# Side-chain choices in a minibinder for a SnoaL-like domain-containing protein

The target is a SnoaL-like domain-containing protein.

Target sequence: MTALDPQTLVTAEVLGKLVDYFAADRHVTRVYAERAVEQFLVFLRAHVDTVTSEDFGMLLPDGSIGRVVPTLPVDAVWHSVLQHTVPYAAACEQIAGSFVHHIPILTEGMMDGTAVTFTLAALHATGYRVDMEFWHGEAEWCCPPGEPDFTGR

Starting binder sequence: MSERERQKLIRKRRKEALEFLAALEELIEALRKGEVELTPREIWNVWKTGNNIAAAYLEASGDPRPLKKFLALMLQVFEAVQ

The predicted pose of the binder on its target:
């Protein structure tokens, strides 16, 4: 099975802006920035699929819906593109049909390794190319409970 | 539920979890050899089925070891399907 190209999730114009902004904001090569933005777009699609689809959801014991979580590299993209609201809102509209807010603090079930494998399963379920360099199982995962921003710790 | 009934449930859940883990190890080997491919839906179904089975055993027994093994094996599945 050949994976779908994440660049097709948005228009070439939106993709180019997100890639250029991220590369400039984080001082990384455009080649790396393109790969990172691609994985962020797949993450957005996985988020939408898991919160809107009866087929891909996980209900937590507290009654909330399980949420996908980004790794540190993917969250770095998110923090960057959030500052560029026009192209970010366009990407959200093209992928989700509405603005996607930054994901809230993880619940109990999301801290025991289930969040990591749930996220990976959801990413693969989108059918888009998953670049495991950005999703290593032992990679630090974003957003300790109750903390403000990604710190890279 | 009586203690006897609880112990029967725990043994049943353990058997189910161990059988699934063994099947998952065989699947990983087949994936690495290129003998099988999984569709996006099948990858999701493997994760959901295994998570439910291992979590049910944890709930019944308090033993987290099969769930931890399942999560570790799923990381290998995700690497193998890339």
């Amino acid at each position: 099975m050949t994976a779908l190209d994440p660049q097709t999730l948005v228009t070439a114009e939106v993709l180019g802006k997100l890639v250029d902004y991220f590369a400039a904001d984080r001082h990384v090569t455009r080649v790396y920035a393109e790969r990172a933005v691609e994985q962020f777009l797949v993450f957005l699609r996985a988020h939408v699929d898991t919160v809107t689809s009866e087929d891909f959801g996980m209900l937590l014991p507290d009654g909330s819906i399980g949420r996908v979580v980004p790794t540190l590299p993917v969250d770095a993209v998110w923090h960057s593109v959030l500052q560029h609201t026009v192209p970010y809102a366009a990407a959200c509209e093209q992928i989700a049909g509405s603005f996607v807010h930054h994901i809230p603090i993880l619940t109990e079930g999301m801290m025991d390794g289930t969040a990591v494998t749930f996220t990976l399963a959801a990413l693969h379920a989108t059918g888009y190319r998953v670049d495991m360099e950005f999703w290593h199982g032992e990679a630090e995962w974003c957003c300790p409970p109750g903390e403000p921003d990604f710190t890279g710790r | 539920m009586s203690e006897r009934e609880r112990q029967k449930l725990i043994r049943k859940r353990r058997k189910e979890a161990l059988e699934f883990l063994a099947a998952l190890e065989e699947l990983i080997e087949a994936l690495r050899k290129g003998e099988v491919e999984l569709t996006p839906r099948e990858i999701w179904n493997v994760w959901k089925t295994g998570n439910n089975i291992a979590a049910a055993y944890l709930e019944a027994s308090g033993d987290p070891r099969p769930l931890k093994k399942f999560l570790a094996l799923m990381l290998q599945v995700f690497e193998a399907v890339q």

None of these binders has been made or assayed, so every structure and binding effect is a prediction.

## Step 1: Trp47Val

Problem: Trp47, in the binder's second helix, becomes valine. How does the variant compare with the starting design?

Solution: It scores far below the start, which remains the running best. Trp47 lies against the target's Met58, Thr117, Phe118 and Ala121 and hydrogen-bonds to Thr117. With valine, no reliable binding arrangement is predicted. A short, branched side chain probably cannot span this surface as a broad ring does.

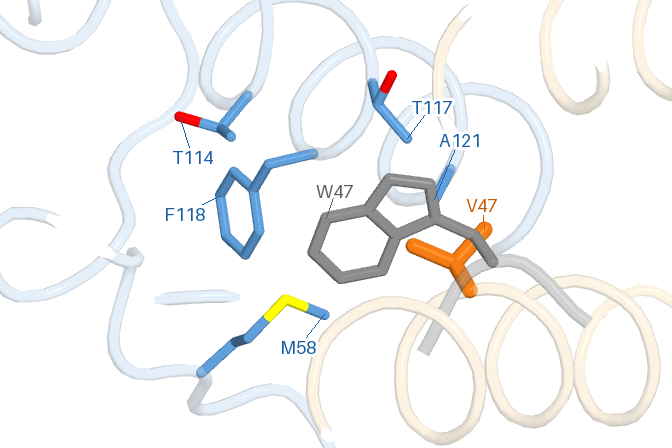
Binder mutation Trp47Val, with the old side chain in gray, the new one in orange, and target residues Met58, Thr114, Thr117, Phe118 and Ala121 in blue. Each close-up shows one of several predicted models, with close polar atoms joined by dashes; the text follows the consensus of the predictions, so the two can differ.

## Step 2: Arg41Lys

Problem: What happens when lysine replaces Arg41 in the binder's second helix?

Solution: Computed binding is essentially unchanged, and the running best keeps arginine. Lysine preserves the positive charge but gives up arginine's packing against target Phe56. Elsewhere, binder Gln82 gains a hydrogen bond to the backbone of target Val130. Either the lost contact matters little or the new bond offsets it.

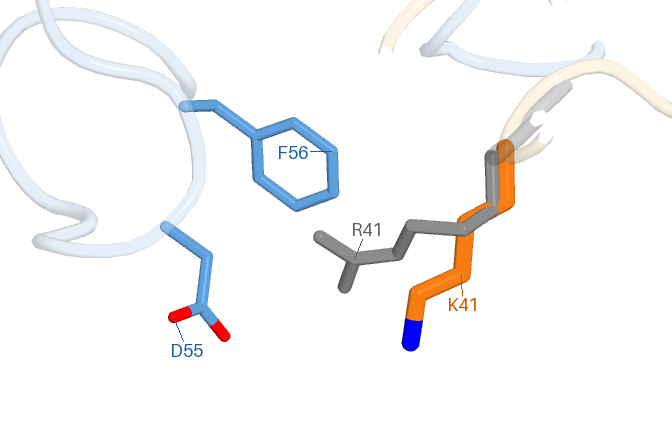
Binder mutation Arg41Lys beside target Asp55 and Phe56.

## Step 3: Phe78Val

Problem: Phe78, in the binder's third helix, changes to valine. How does the score respond?

Solution: The variant is far inferior by the score, so Phe78 stays. Its ring rests along a target helix, touching Thr117, Leu120, Ala121 and His124, whereas the valine variant cannot be placed with confidence. Both side chains are hydrophobic, which suggests that reach and shape also count here.

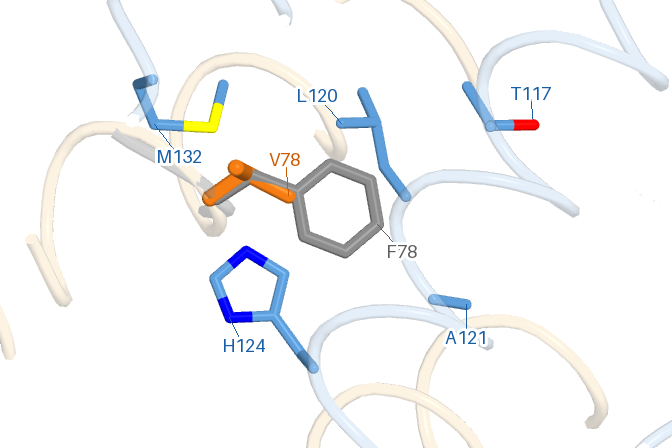
Phe78Val laid onto the earlier design's pose, with target Thr117, Leu120, Ala121, His124 and Met132.

## Step 4: Pro40Met and Trp47Tyr

Problem: The binder's second helix takes Pro40Met and Trp47Tyr together. What is their combined effect?

Solution: Computed binding goes down sharply, and neither mutation is kept. Binder Pro40 normally sits against target Ala125 and Gly127, but this variant's position on the target is uncertain. Methionine may be too long for the proline's place, while tyrosine offers a smaller aromatic surface than tryptophan. This step alone cannot assign the loss to either.

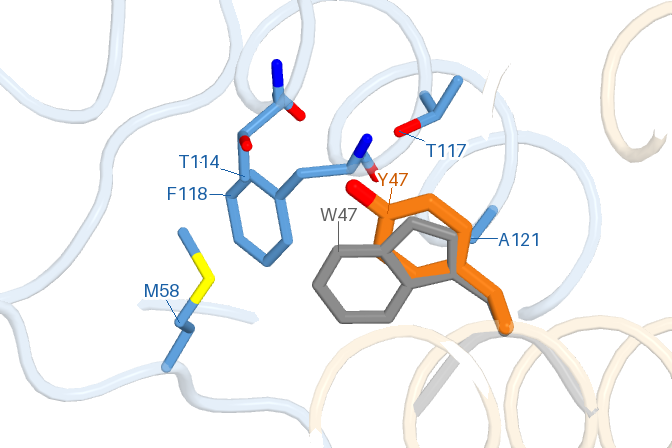
Trp47Tyr overlaid on the earlier design's pose, with target Met58, Thr117, Phe118 and Ala121.

## Step 5: Pro40Phe

Problem: How does the binder fare with Pro40Phe as its only mutation?

Solution: It scores far below the running best and is set aside. The prediction no longer settles on a bound arrangement. Compact proline fits close to target Ala125 and Gly127, so a projecting phenyl ring plausibly lacks room there.

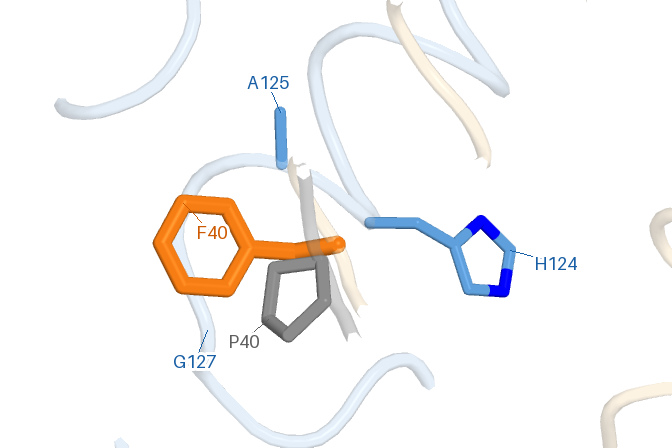
Binder mutation Pro40Phe near target His124, Ala125 and Gly127.

## Step 6: Trp47Lys

Problem: Lysine takes the place of binder Trp47. Where does this variant rank?

Solution: By the score it is far inferior, and tryptophan is retained. No dependable complex emerges. Lysine is long but has no flat face to lay against target Met58, Phe118 and Ala121, and burying its charge on that nonpolar patch would probably be costly.

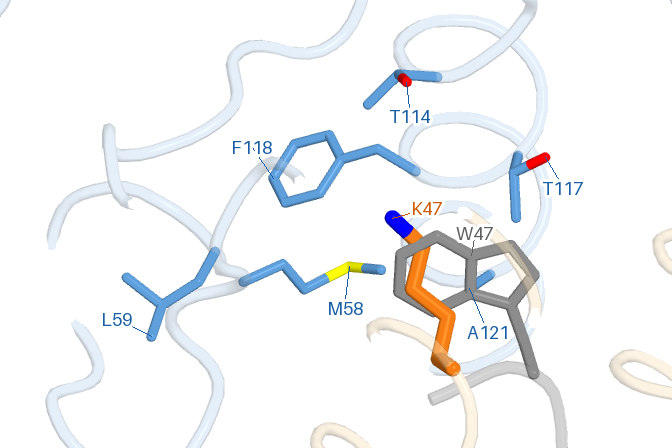
Binder mutation Trp47Lys among target Met58, Leu59, Thr117, Phe118 and Ala121.

## Step 7: Pro40Trp and Trp47Gln

Problem: What follows from pairing Pro40Trp with Trp47Gln in the binder's second helix?

Solution: Computed binding drops steeply, so the pair is discarded. The modelled complex is too uncertain to show new contacts. Tryptophan may crowd target Ala125 and Gly127, while glutamine can form hydrogen bonds but lacks the ring that covers target Met58 and Phe118. Either or both could be responsible.

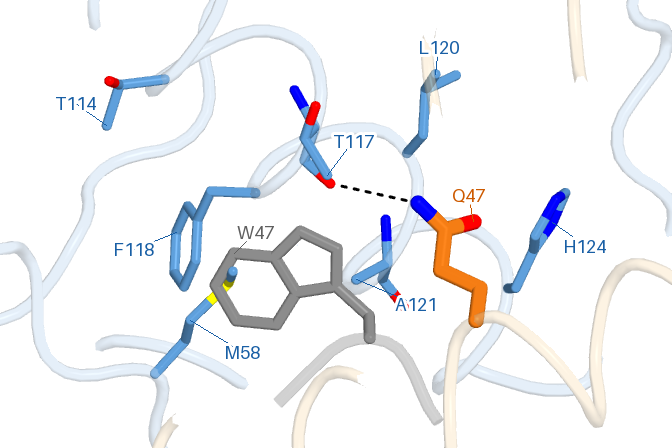
Binder mutation Trp47Gln with target Met58, Thr117, Phe118, Ala121 and nearby residues.

## Step 8: Trp44Leu

Problem: Trp44, in the binder's second helix, becomes leucine. What does this do to computed binding?

Solution: It goes down by a wide margin, and Trp44 stays. The tryptophan bridges a target loop and helix, hydrogen-bonding to the backbone of Asp55 and packing against Phe56, Phe118, Ala122 and Ala125. Leucine is smaller and has no side-chain donor, which may be why the variant finds no convincing position on the target.

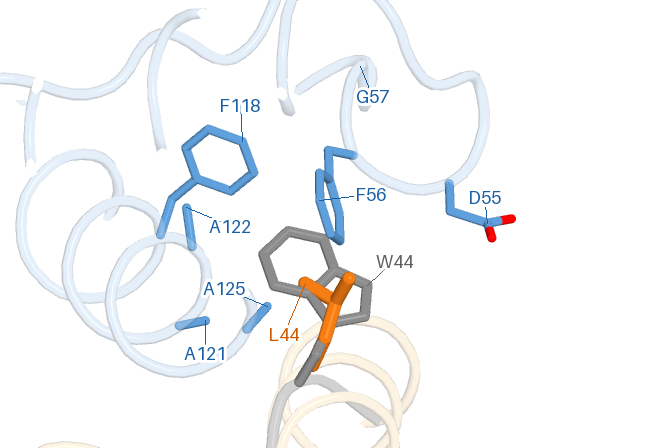
Binder mutation Trp44Leu with target Asp55, Phe56, Phe118, Ala122 and Ala125.

## Step 9: Trp44Phe and Phe78Leu

Problem: How does the binder score with Trp44Phe in its second helix and Phe78Leu in its third?

Solution: It scores far below the running best, which is unchanged. Its placement is unreliable. Phenylalanine cannot donate tryptophan's hydrogen bond to target Asp55, and leucine offers less surface to the target helix around Ala121 and His124. Both are plausible costs, but their shares cannot be separated.

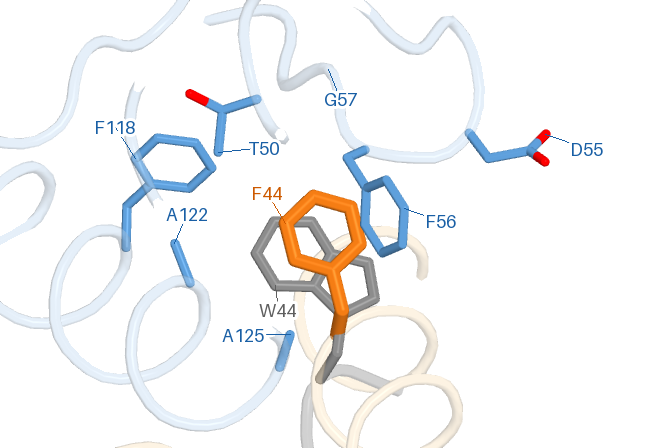
Binder mutation Trp44Phe near target Asp55, Phe56, Phe118, Ala122 and Ala125.

## Step 10: Arg41Glu and Asn51Gln

Problem: Arg41Glu and Asn51Gln alter two polar residues in the binder's second helix. What is the result?

Solution: The pair is much inferior by the score and is dropped. In the running best, Arg41 leans on target Phe56, and Asn51 only grazes target Thr114. The variant yields no trustworthy complex. Glutamate might be repelled by nearby target Asp55, although the longer glutamine could also contribute.

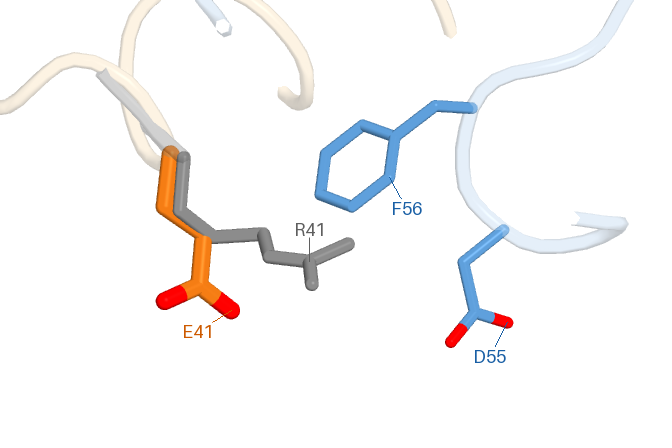
Binder mutation Arg41Glu beside target Asp55 and Phe56.

## Step 11: Glu37Val and Leu75Met

Problem: The binder takes Glu37Val in a loop and Leu75Met in its third helix. How does it compare?

Solution: Computed binding goes up, and this variant becomes the running best. Met75 keeps leucine's contact with target Thr117 and also reaches target Leu120, while binder Val81 gains packing against target His124. Binder Glu37 only brushes target Met1, and its replacement makes no lasting contact.

Methionine's longer, flexible chain may follow the target helix more closely. Neither mutation is tested alone, however, so the credit belongs to the pair, and both are carried forward.

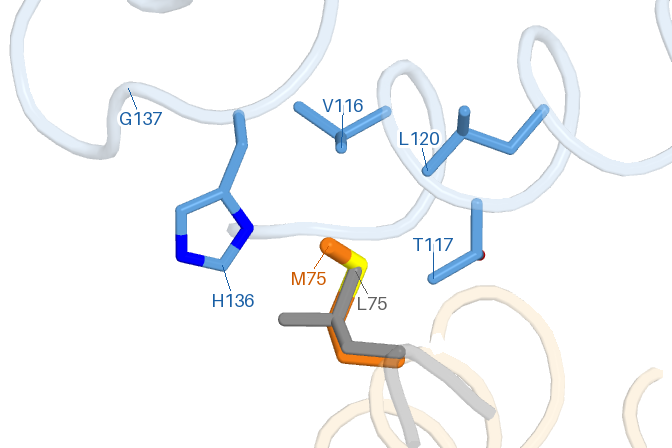
Binder mutation Leu75Met with target Val116, Thr117, Leu120, His136 and Gly137.

## Step 12: Phe78Met

Problem: What happens when binder Phe78, a helical turn from Met75, also becomes methionine?

Solution: The variant scores far below the running best, so phenylalanine remains. No clear binding mode is predicted. Methionine is longer than the valine of step 3, yet it too falls short, suggesting that the target surface around Leu120, Ala121 and His124 favors a rigid, flat ring.

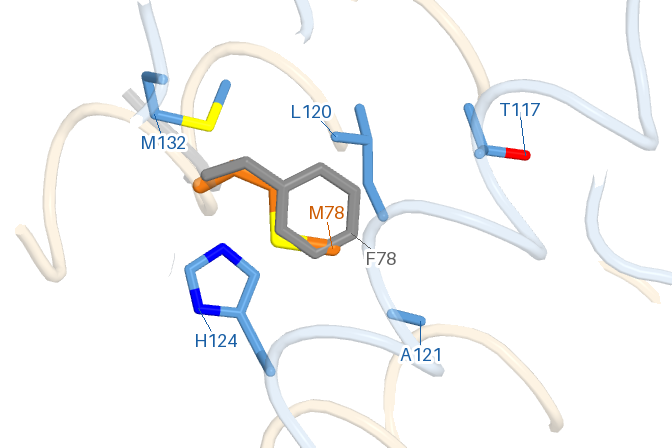
Binder mutation Phe78Met with target Thr117, Leu120, Ala121, His124 and Met132.

## Step 13: Leu67Met and Met74Tyr

Problem: Leu67Met and Met74Tyr both fall in the binder's third helix. How does computed binding respond?

Solution: It goes down heavily, and neither mutation is adopted. Beforehand, Leu67 touches target Met111 and Met74 touches target Thr117; afterward, the binder's location is in doubt. A stiff tyrosine may fit poorly where several binder side chains converge on Thr117, but an effect of Leu67Met cannot be excluded.

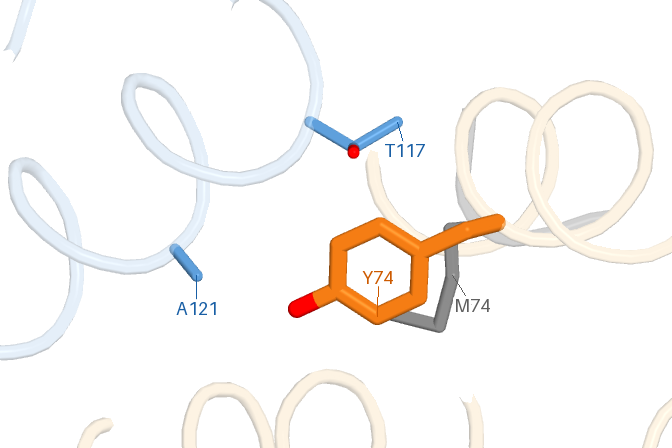
Binder mutation Met74Tyr next to target Thr117 and Ala121.

## Step 14: Lys48Ser and Val81Tyr

Problem: Where does the binder rank with Lys48Ser in its second helix and Val81Tyr in its third?

Solution: It is far inferior by the score, leaving the running best in place. Lys48 hydrogen-bonds to the backbone of target Gly57, whereas the shorter serine has no stable contact. Tyr81 meets target His124, as valine does. Binder Arg41 gains packing against target Asp55, and binder Glu79 loses its contact with target His136. The lost contacts may contribute, but they do not clearly explain so large a drop.

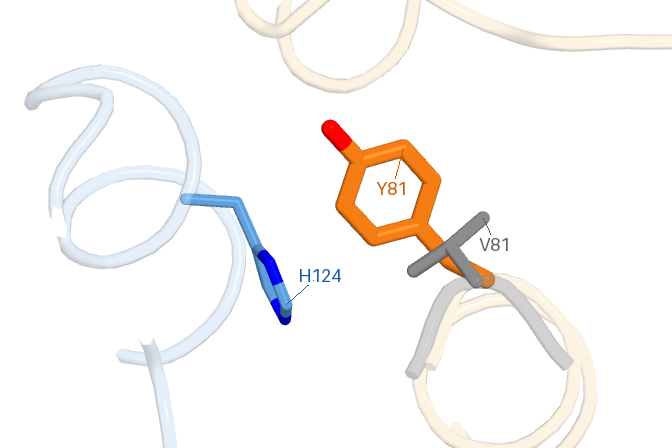
Binder mutation Val81Tyr beside target His124.

## Step 15: Pro40Gly

Problem: Glycine replaces Pro40 at the start of the binder's second helix. What is the effect?

Solution: The variant scores above the running best and takes its place. Proline packs against target Ala125 and Gly127, while glycine only skims target His124 and Ala125. Binder Lys48 loses its hydrogen bond to target Gly57, and binder Glu79 and Val81 lose their packing against target His136 and His124, respectively.

These contact losses do not explain the gain. Removing the proline ring may let the helix settle more comfortably against the target, an inference consistent with the poor showing of bulky residues here.

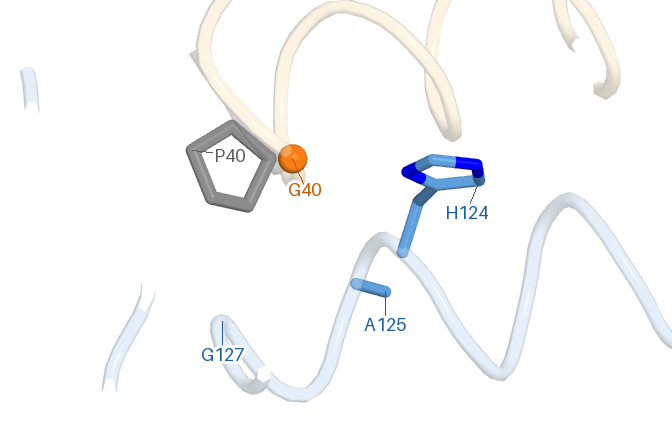
Binder mutation Pro40Gly near target His124, Ala125 and Gly127.

## Step 16: Leu71Met and Phe78Leu

Problem: How do Leu71Met and Phe78Leu, both in the binder's third helix, fare together?

Solution: Computed binding falls a long way, and both are rejected. Met71 preserves leucine's contacts with target Gly113, Thr114 and Thr117. Leu78 still touches target Thr117 and Leu120 but loses the ring's reach to Ala121, His124 and Met132. That points toward position 78, in line with steps 3 and 12, though Phe78Leu is not isolated.

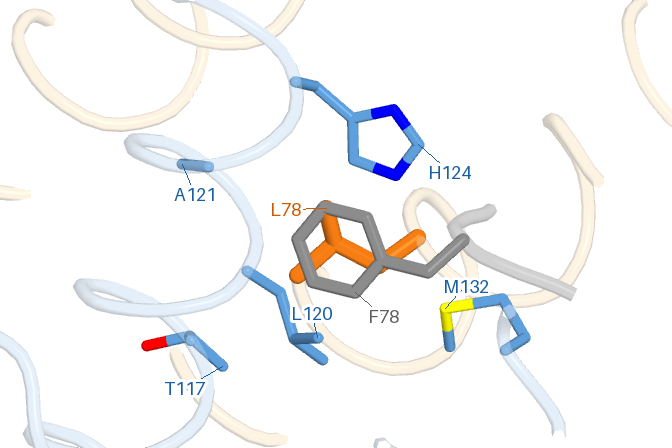
Binder mutation Phe78Leu with target Thr117, Leu120, Ala121, His124 and Met132.

## Step 17: Trp47Tyr

Problem: What does Trp47Tyr do when it is the only change to the running best?

Solution: The two designs score about level, and Trp47 is kept. Tyrosine covers the same target residues, Met58, Thr117, Phe118 and Ala121, without the hydrogen bond to Thr117. Binder Trp44 gains contact with target Met58, and binder Asn51 with target Met58 and Pro61. Meanwhile, binder Leu71 parts from target Gly113, and binder Met74 from target Thr117.

An aromatic face therefore seems more important here than the hydrogen bond. The result also casts suspicion on Pro40Met in step 4, although the surrounding sequence differs.

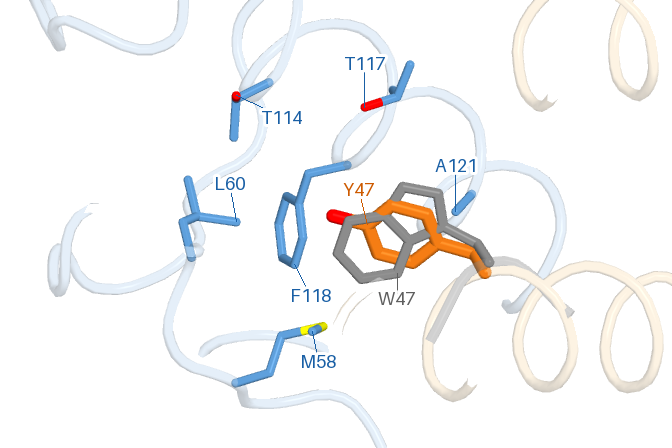
Binder mutation Trp47Tyr among target Met58, Leu60, Thr117, Phe118 and Ala121.

## Step 18: Gly40Tyr

Problem: Binder Gly40 becomes tyrosine. How does the variant compare with the running best?

Solution: It scores far below, so glycine stays. Glycine's light touch on target His124 and Ala125 gives way to a complex that cannot be modelled with confidence. As with phenylalanine in step 5, a large ring probably crowds this close approach to the target.

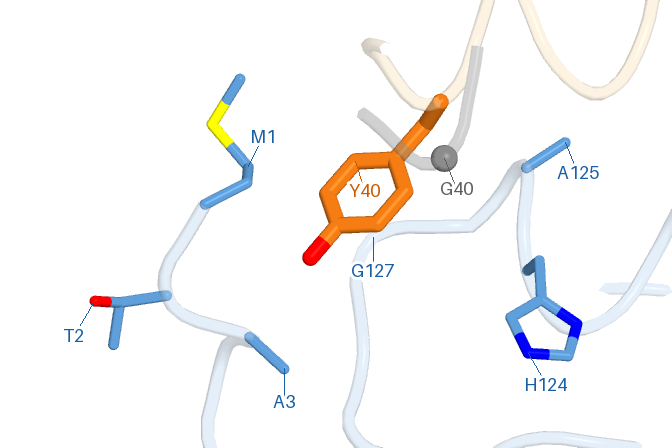
Binder mutation Gly40Tyr with target Met1, Thr2, Ala3, His124, Ala125 and Gly127.

## What the target wants from a binder

The best design overall comes from step 15. It carries Glu37Val, Pro40Gly and Leu75Met, scores far above the start, and has a confidently predicted interface.

Final binder sequence: MSERERQKLIRKRRKEALEFLAALEELIEALRKGEVVLTGREIWNVWKTGNNIAAAYLEASGDPRPLKKFLALMMQVFEAVQ

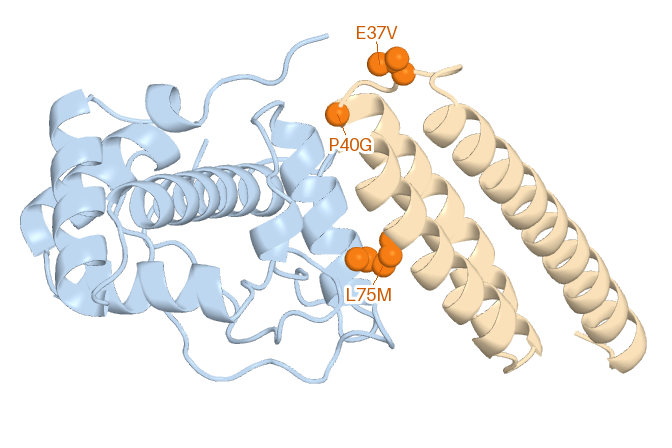
The whole final complex, with the target in pale blue, the binder in pale orange, and side chains that differ from the start as orange spheres.

The predictions favor an interface carried by aromatic residues at binder positions 44, 47 and 78, set against the target helix from Thr117 to Ala125. Tryptophan suits position 44, where it combines broad packing with a hydrogen bond to the backbone of target Asp55. Position 47 accepts tryptophan or tyrosine, and position 78 does best with phenylalanine among the residues tried.

Around these rings, binder Ile43, Leu71, Met74 and Met75 supply hydrophobic packing. Met75, favored together with Val37, reaches target Val116, Thr117 and Leu120 in the final model. Binder position 40 does best with glycine, and position 41 accepts arginine or lysine.

For predicted binding, the clearest things to avoid are bulky rings at position 40 and nonaromatic replacements at 44, 47 or 78, even hydrophobic ones. Glutamate at 41, serine at 48 and tyrosine at 74 or 81 also call for caution, though the evidence against them comes only from paired mutations.